Engineer: How does an antibody grip a site where hydrophobic strands lie beside acidic loops? It has to cover nonpolar surface while accommodating carboxylates that are costly to take out of water. The target is a DUF2642 domain-containing protein from Bacillus.

Target sequence: MEKNYEPRPLTELGDLIGQAILIVCEHGAFEGGLKDISREDIHIEVGEGQVIAVDRSVLDEDLTELYVVEV

Starting Fv: VH: EVQLVQSGAEVKKPGSSVKVSCKASGGIFDDSSVSWVRQAPGQGLEWMGGILLDVGIPNYAQKFQGRVTITADESTSTAYMELSSLRSEDTAVYYCARSPKENRRLLDSWGQGTLVTVSS VL: NFMLTQPHSVSESPGKTVTISCTRSSGSVERSSYYWYQQRPGSAPTTVIYRNSNRPSGVPDRFSGSIDSSSNSASLTISGLKTEDEADYYCQSRDSSLRAFVFGGGTKLTVL

The predicted pose of the binder on its target:
């Protein structure tokens, strides 16, 4: 029962709402359900009922990795 | 300051495998990444792949896909690179290099290199 | 995907200035960041420039880096050349579509 991480271009982020993702950027690695994308933030459910906001301004195409998480 | 110490030189026969280790001393590398870069005698630097240490996800150069396996053991602060089905053209110095989490494209610390010689 | 092309060798006299080019074969040079490494014989590479133009602590300010969109290249410039600058120099970037690091072929700098 291993997770599989499938890399995706950051430009596809909007297509992944409702899916489990992993974002790796200069502030760390954030894994969870992609809940919402606003102008300023993306919202990731990292635990039951726990949603974090990741500032979109830190999501640099050059420095950011995006994965879809498959079980 | 992170220092990277690699395992010693190896002589291998064609068709065999080699596993090179890269131990971080003087620091933790949980939030960084490690790349493996090789250099054949008299030649340039060639990226083989790397691993995101905070999540354990490897990534491989297309040329080495299927022959290289990159892993890490957080408990010992050690990364590994295993190259299989060795050929004479795999003779090279193999380096590990660390990238900080703030810039995973920068190789800011390098190991001393491990010479792997493939000959019959 | 793209390649980075460097001259095989350059030479210049002590006290003078040399520029080493790193030309991107496809796509705009502005789409990624460029890194420069110095490698002396028998030693591992060390960083002299990161993110195009920044110097790590301990690297003299006579080392500088730049990007030129018109020639689609990154450049390393070393002014006030010293004999200790004699080394191989590599540029590096990342191909985001392949998720792969790309190194230039390297340039041997001789200080005569």

Analyst: Both the structures and the binding effects are computed, and neither has been checked by experiment. Numbering is sequential along each chain. Binder residues carry VH or VL, and the rest are the target's.

Engineer: VH V55, in CDR-H2, rests against L22. What does V55Y do?

Analyst: It is predicted to improve binding and becomes the running best. The tyrosine keeps L22 and reaches Y5 and A29, probably because a broad ring spans more of the strand surface.

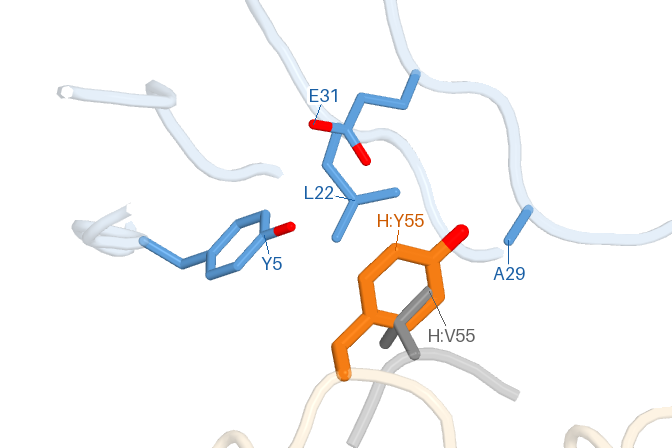
VH V55Y beside Y5, L22, A29 and E31, with the old side chain gray, the new one orange and target residues blue. Only one of the repeated predictions is pictured each time, with dashes for its possible hydrogen bonds; the text counts only contacts that most of the models share.

Engineer: In CDR-H3, VH R105 salt-bridges E65, touches L63 and hydrogen-bonds to the D62 backbone. What about R105W?

Analyst: The modelled interface improves greatly, and the swap is kept. The pose shifts, with tryptophan lying against C25, E26 and E65. VH N59 gains a hydrogen bond to Y67, and VH R104 pairs its backbone with that of E26. The large indole may seat the whole binder better.

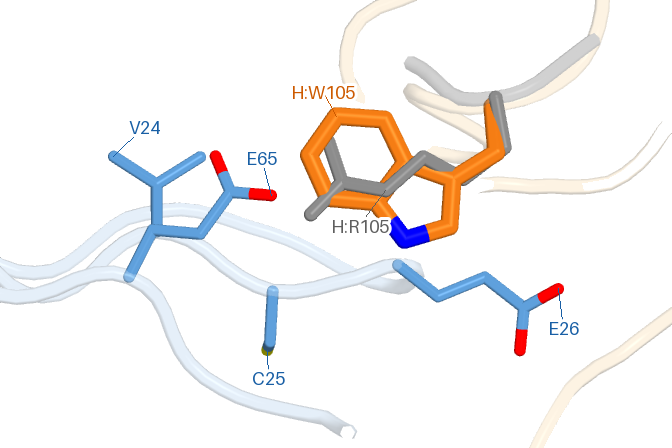
VH R105W near V24, C25, E26 and E65, with the old binder laid onto the new pose.

Engineer: And VH W105M, replacing that ring against C25, E26 and E65?

Analyst: This mutant is expected to be a much weaker binder. Methionine contacts only L63, suggesting that hydrophobicity without the ring's breadth is insufficient.

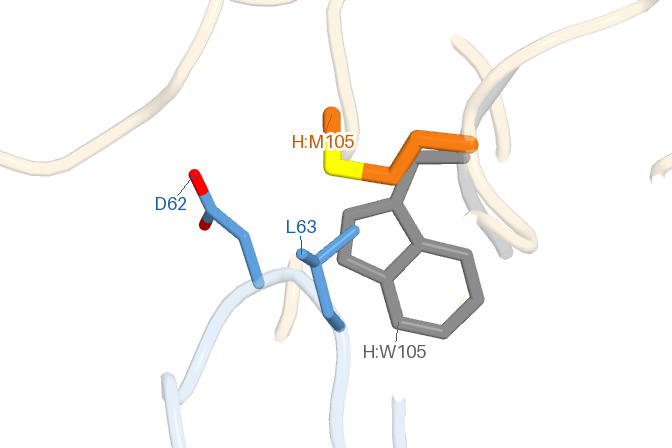
VH W105M near D62 and L63, with the old binder superimposed on the new pose.

Engineer: VH Y55 now covers Y5, L22, A29 and E31. How does Y55I fare?

Analyst: It is predicted to diminish binding sharply. No reliable pose emerges, so the idea that isoleucine covers too little of this patch remains an inference.

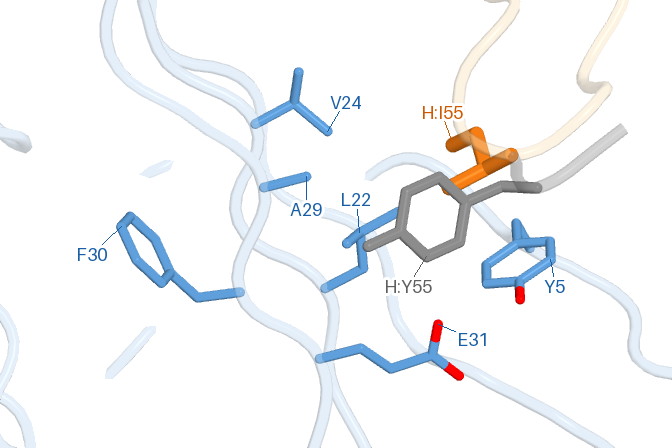
VH Y55I with Y5, L22, A29 and E31.

Engineer: VL R31, in CDR-L1, forms salt bridges with D60 and D62. What follows from R31S?

Analyst: The modelled interface deteriorates. Serine holds no lasting contact and the pose moves, so arginine's reach and charge probably help anchor this acidic loop.

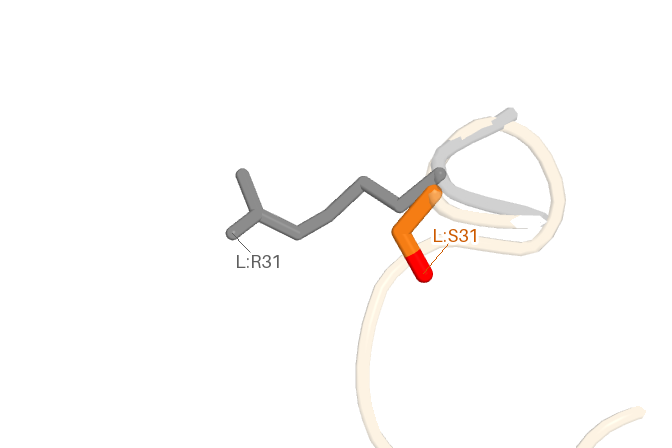
VL R31S, with the old binder laid onto the new pose and no target residue close enough to draw.

Engineer: VL Y35 hydrogen-bonds to E26. What about Y35V?

Analyst: Predicted binding is about the same, and the running best stands. Valine loses touch with the target, but VL R51 gains a salt bridge to E26, which may compensate.

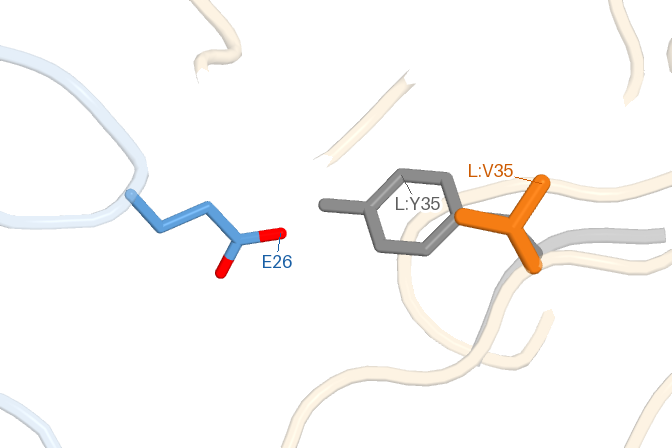
VL Y35V beside E26.

Engineer: VH L52, in CDR-H2, only grazes V24. What happens with L52D?

Analyst: It is predicted to impair binding severely, leaving no trustworthy pose. The small original contact doesn't explain that, though a charge beside nonpolar surface on an acidic target could be costly.

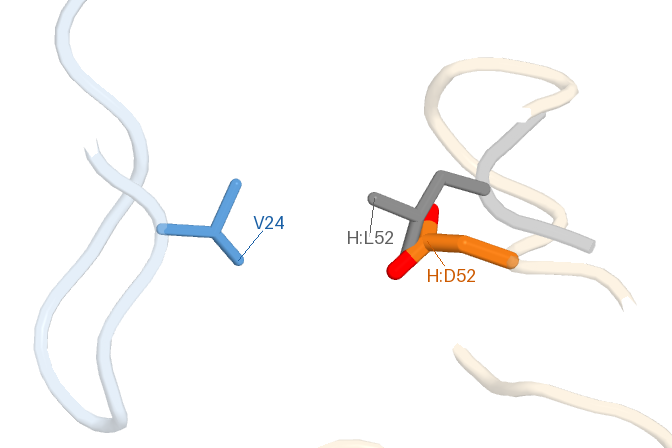
VH L52D beside V24.

Engineer: In CDR-L3, VL R94 salt-bridges E65. And R94Y?

Analyst: A weaker binder is expected. Tyrosine lies against E65 and hydrogen-bonds to it, but a neutral partner apparently cannot replace the charge pairing.

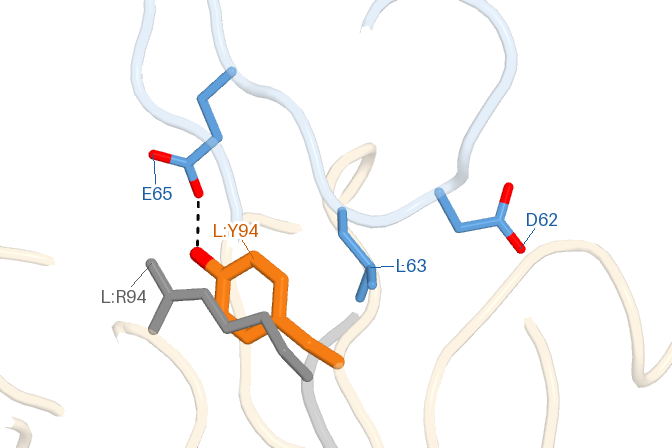
VL R94Y with D62, L63 and E65.

Engineer: VH Y55P/I57L changes both the ring over Y5, L22, A29 and E31 and the isoleucine against Y5 and Y67. What is the result?

Analyst: Together they are predicted to diminish binding. The pose shifts, with proline retaining only Y5 and L22 while leucine keeps isoleucine's partners. Losing the ring is a plausible cause, but this mutant cannot separate the swaps.

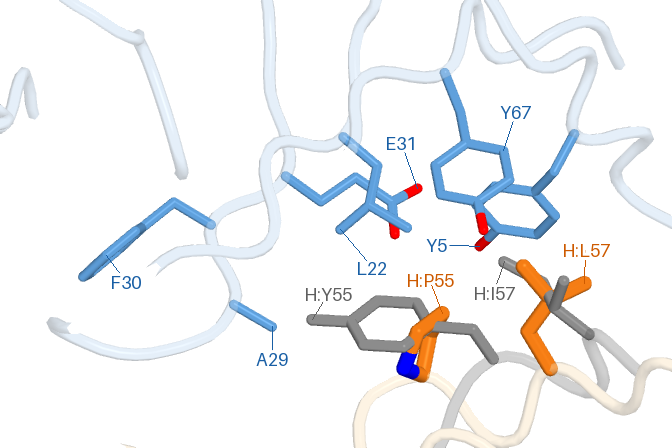
VH Y55P/I57L with Y5, L22, A29, E31 and Y67.

Engineer: What about VH I57L alone, at that contact with Y5 and Y67?

Analyst: The modelled interface is essentially unchanged, so isoleucine stays. Leucine meets the same rings, which points to proline as the likely liability in the pair.

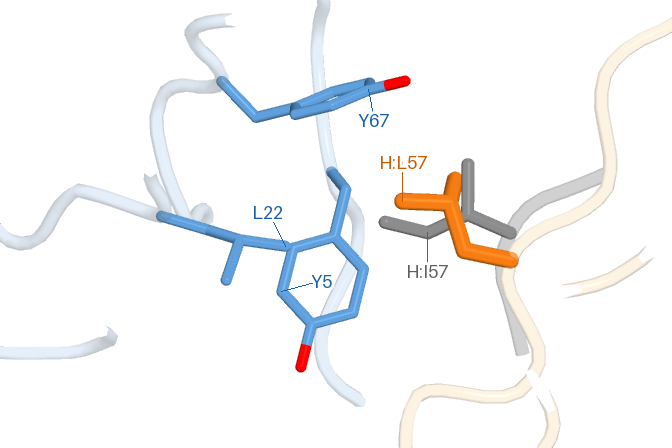
VH I57L with Y5, L22 and Y67.

Engineer: In CDR-H3, VH E102 brushes E26 and H27, and VH R104 bonds backbone to backbone with E26. What does E102S/R104Y do?

Analyst: It is predicted to boost binding and becomes the running best. Tyrosine keeps the backbone bond and adds packing against V24, G28 and A29, while serine remains peripheral. The added coverage may help, as may removing a negative charge near E26, but neither swap can take sole credit.

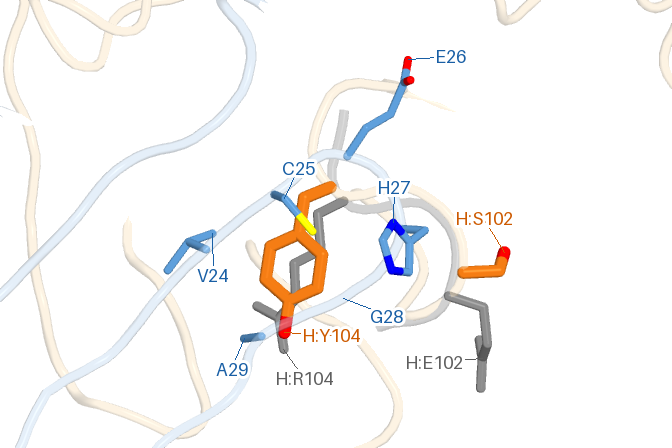
VH E102S/R104Y with V24, E26, H27, G28 and A29.

Engineer: VL S32, in CDR-L1, lightly touches L63. How about S32D?

Analyst: This swap is predicted to impair binding. Aspartate only skims D62 and L63, and the acidic loop probably repels it.

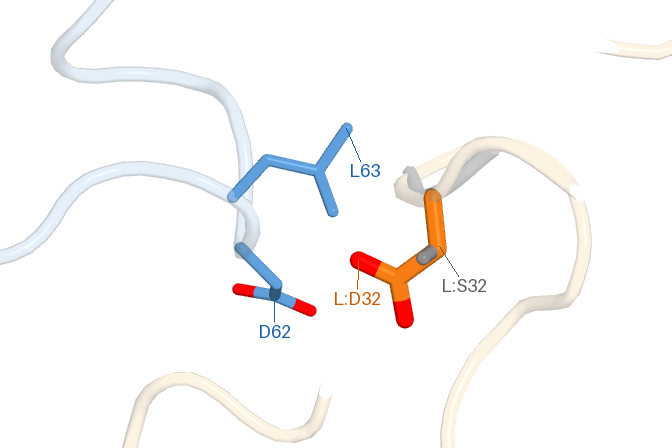
VL S32D beside D62 and L63.

Engineer: VH S102 sits at the fringe of E26 and H27. And S102G?

Analyst: The mutant is expected to be a weaker binder. Its marginal contacts persist and offer no explanation, although glycine might make the loop too flexible.

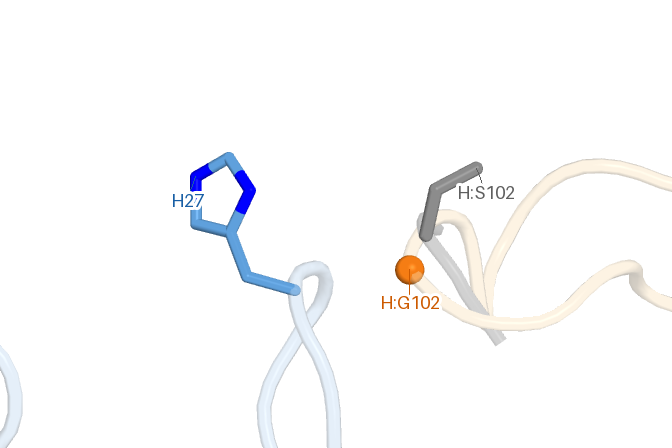
VH S102G beside H27.

Engineer: VH Y104 lies over V24, G28 and A29. What comes of Y104Q?

Analyst: The modelled interface deteriorates. Glutamine keeps the backbone bond and touches C25, E26 and G28, but gives up V24 and A29, while VH W105 loses L63. The ring seems better suited to that nonpolar patch.

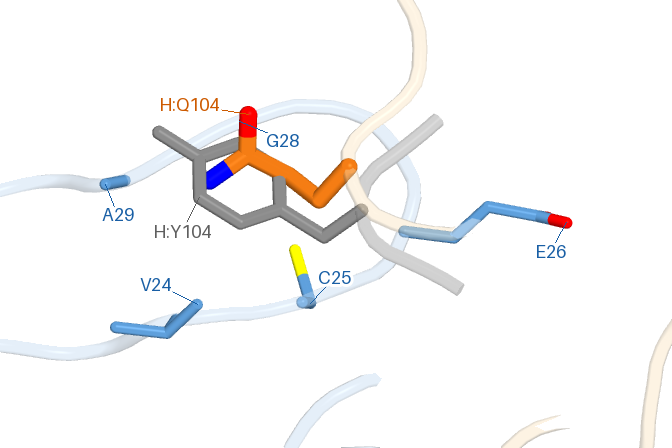
VH Y104Q with V24, C25, E26, G28 and A29.

Engineer: Returning to VL Y35 and its hydrogen bond with E26, what does Y35R do?

Analyst: Expected binding hardly changes, and tyrosine stays. Arginine forms a salt bridge with E26, yet since valine does about as well too, this contact probably contributes little.

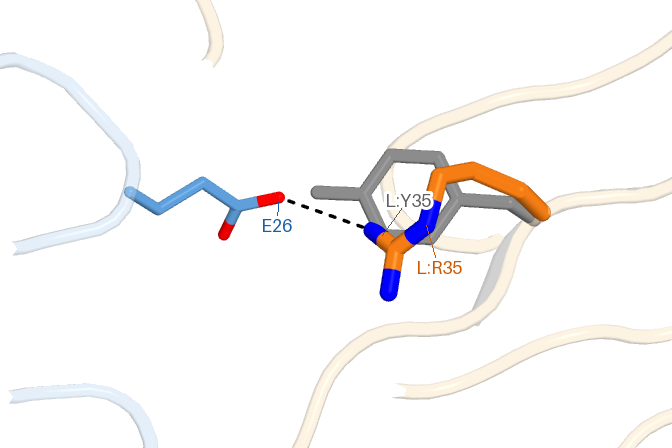
VL Y35R beside E26.

Engineer: VH Y104 covers V24, G28 and A29. VL R99, in CDR-L3, lies along P7, E65 and Y67, hydrogen-bonding to Y67 and the R8 and L66 backbones. What about VH Y104I/VL R99Y?

Analyst: The pair is predicted to impair binding greatly. There is no dependable pose to interpret, and either swap or both could be responsible.

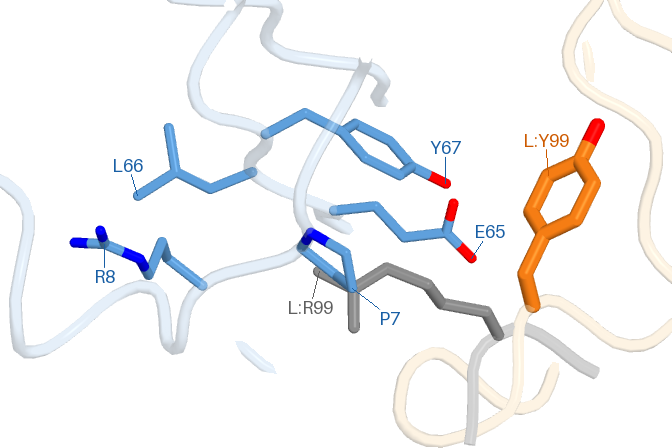
VL R99Y, one swap of the pair, with P7, R8, E65, L66 and Y67.

Engineer: And VL R99K, within that same network around Y67?

Analyst: It is predicted to diminish binding. Lysine still rests on E65 and Y67 but loses P7 and the hydrogen bonds. As the charge is preserved, arginine's flat, hydrogen-donating guanidinium group is probably what matters.

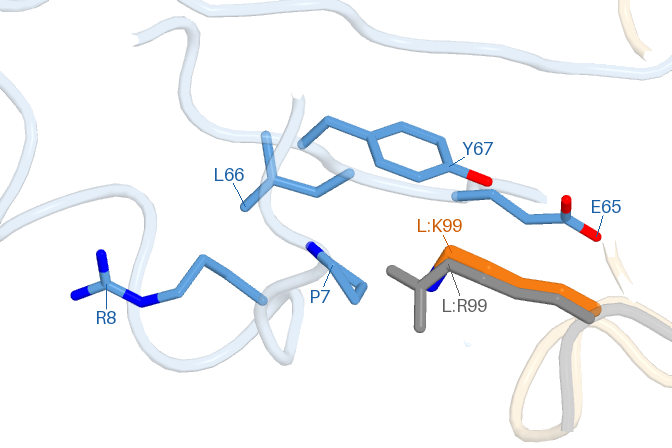
VL R99K with P7, R8, E65, L66 and Y67.

Engineer: Which design comes out best overall?

Analyst: The one carrying VH V55Y/E102S/R104Y/R105W, with VL unchanged. It is expected to be a much stronger binder than the starting Fv.

Final Fv: VH: EVQLVQSGAEVKKPGSSVKVSCKASGGIFDDSSVSWVRQAPGQGLEWMGGILLDYGIPNYAQKFQGRVTITADESTSTAYMELSSLRSEDTAVYYCARSPKSNYWLLDSWGQGTLVTVSS VL: NFMLTQPHSVSESPGKTVTISCTRSSGSVERSSYYWYQQRPGSAPTTVIYRNSNRPSGVPDRFSGSIDSSSNSASLTISGLKTEDEADYYCQSRDSSLRAFVFGGGTKLTVL

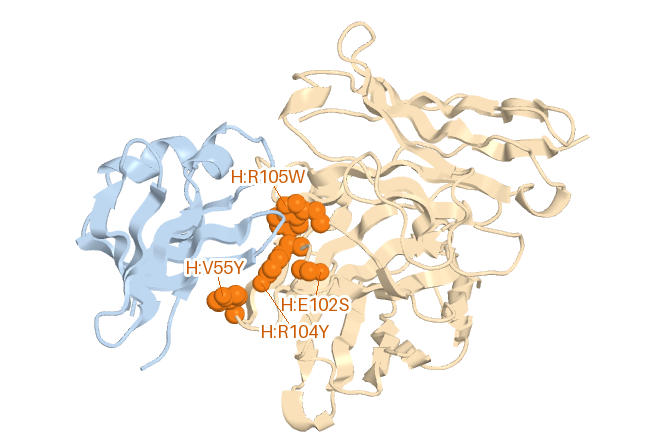
The final complex, with the target pale blue, the binder pale orange and the changed side chains as orange spheres.

Engineer: So what does this target want from a binder?

Analyst: The predictions favor broad aromatics from VH: tyrosine at 55 over Y5, L22 and A29, tyrosine at 104 over V24, G28 and A29, and tryptophan at 105 between the C25 and E65 segments. From VL they favor arginines, at 31 for the D62 loop, at 94 for E65, and at 99 for Y67 and nearby backbone. VH 57 accepts isoleucine or leucine, and VL 35 tolerates quite different side chains.

They argue against smaller, nonaromatic replacements for those rings, aspartate at VH 52 or VL 32, and glycine at VH 102. Even lysine falls short at VL 99, so a positive charge facing this acidic target appears to need the right shape as well.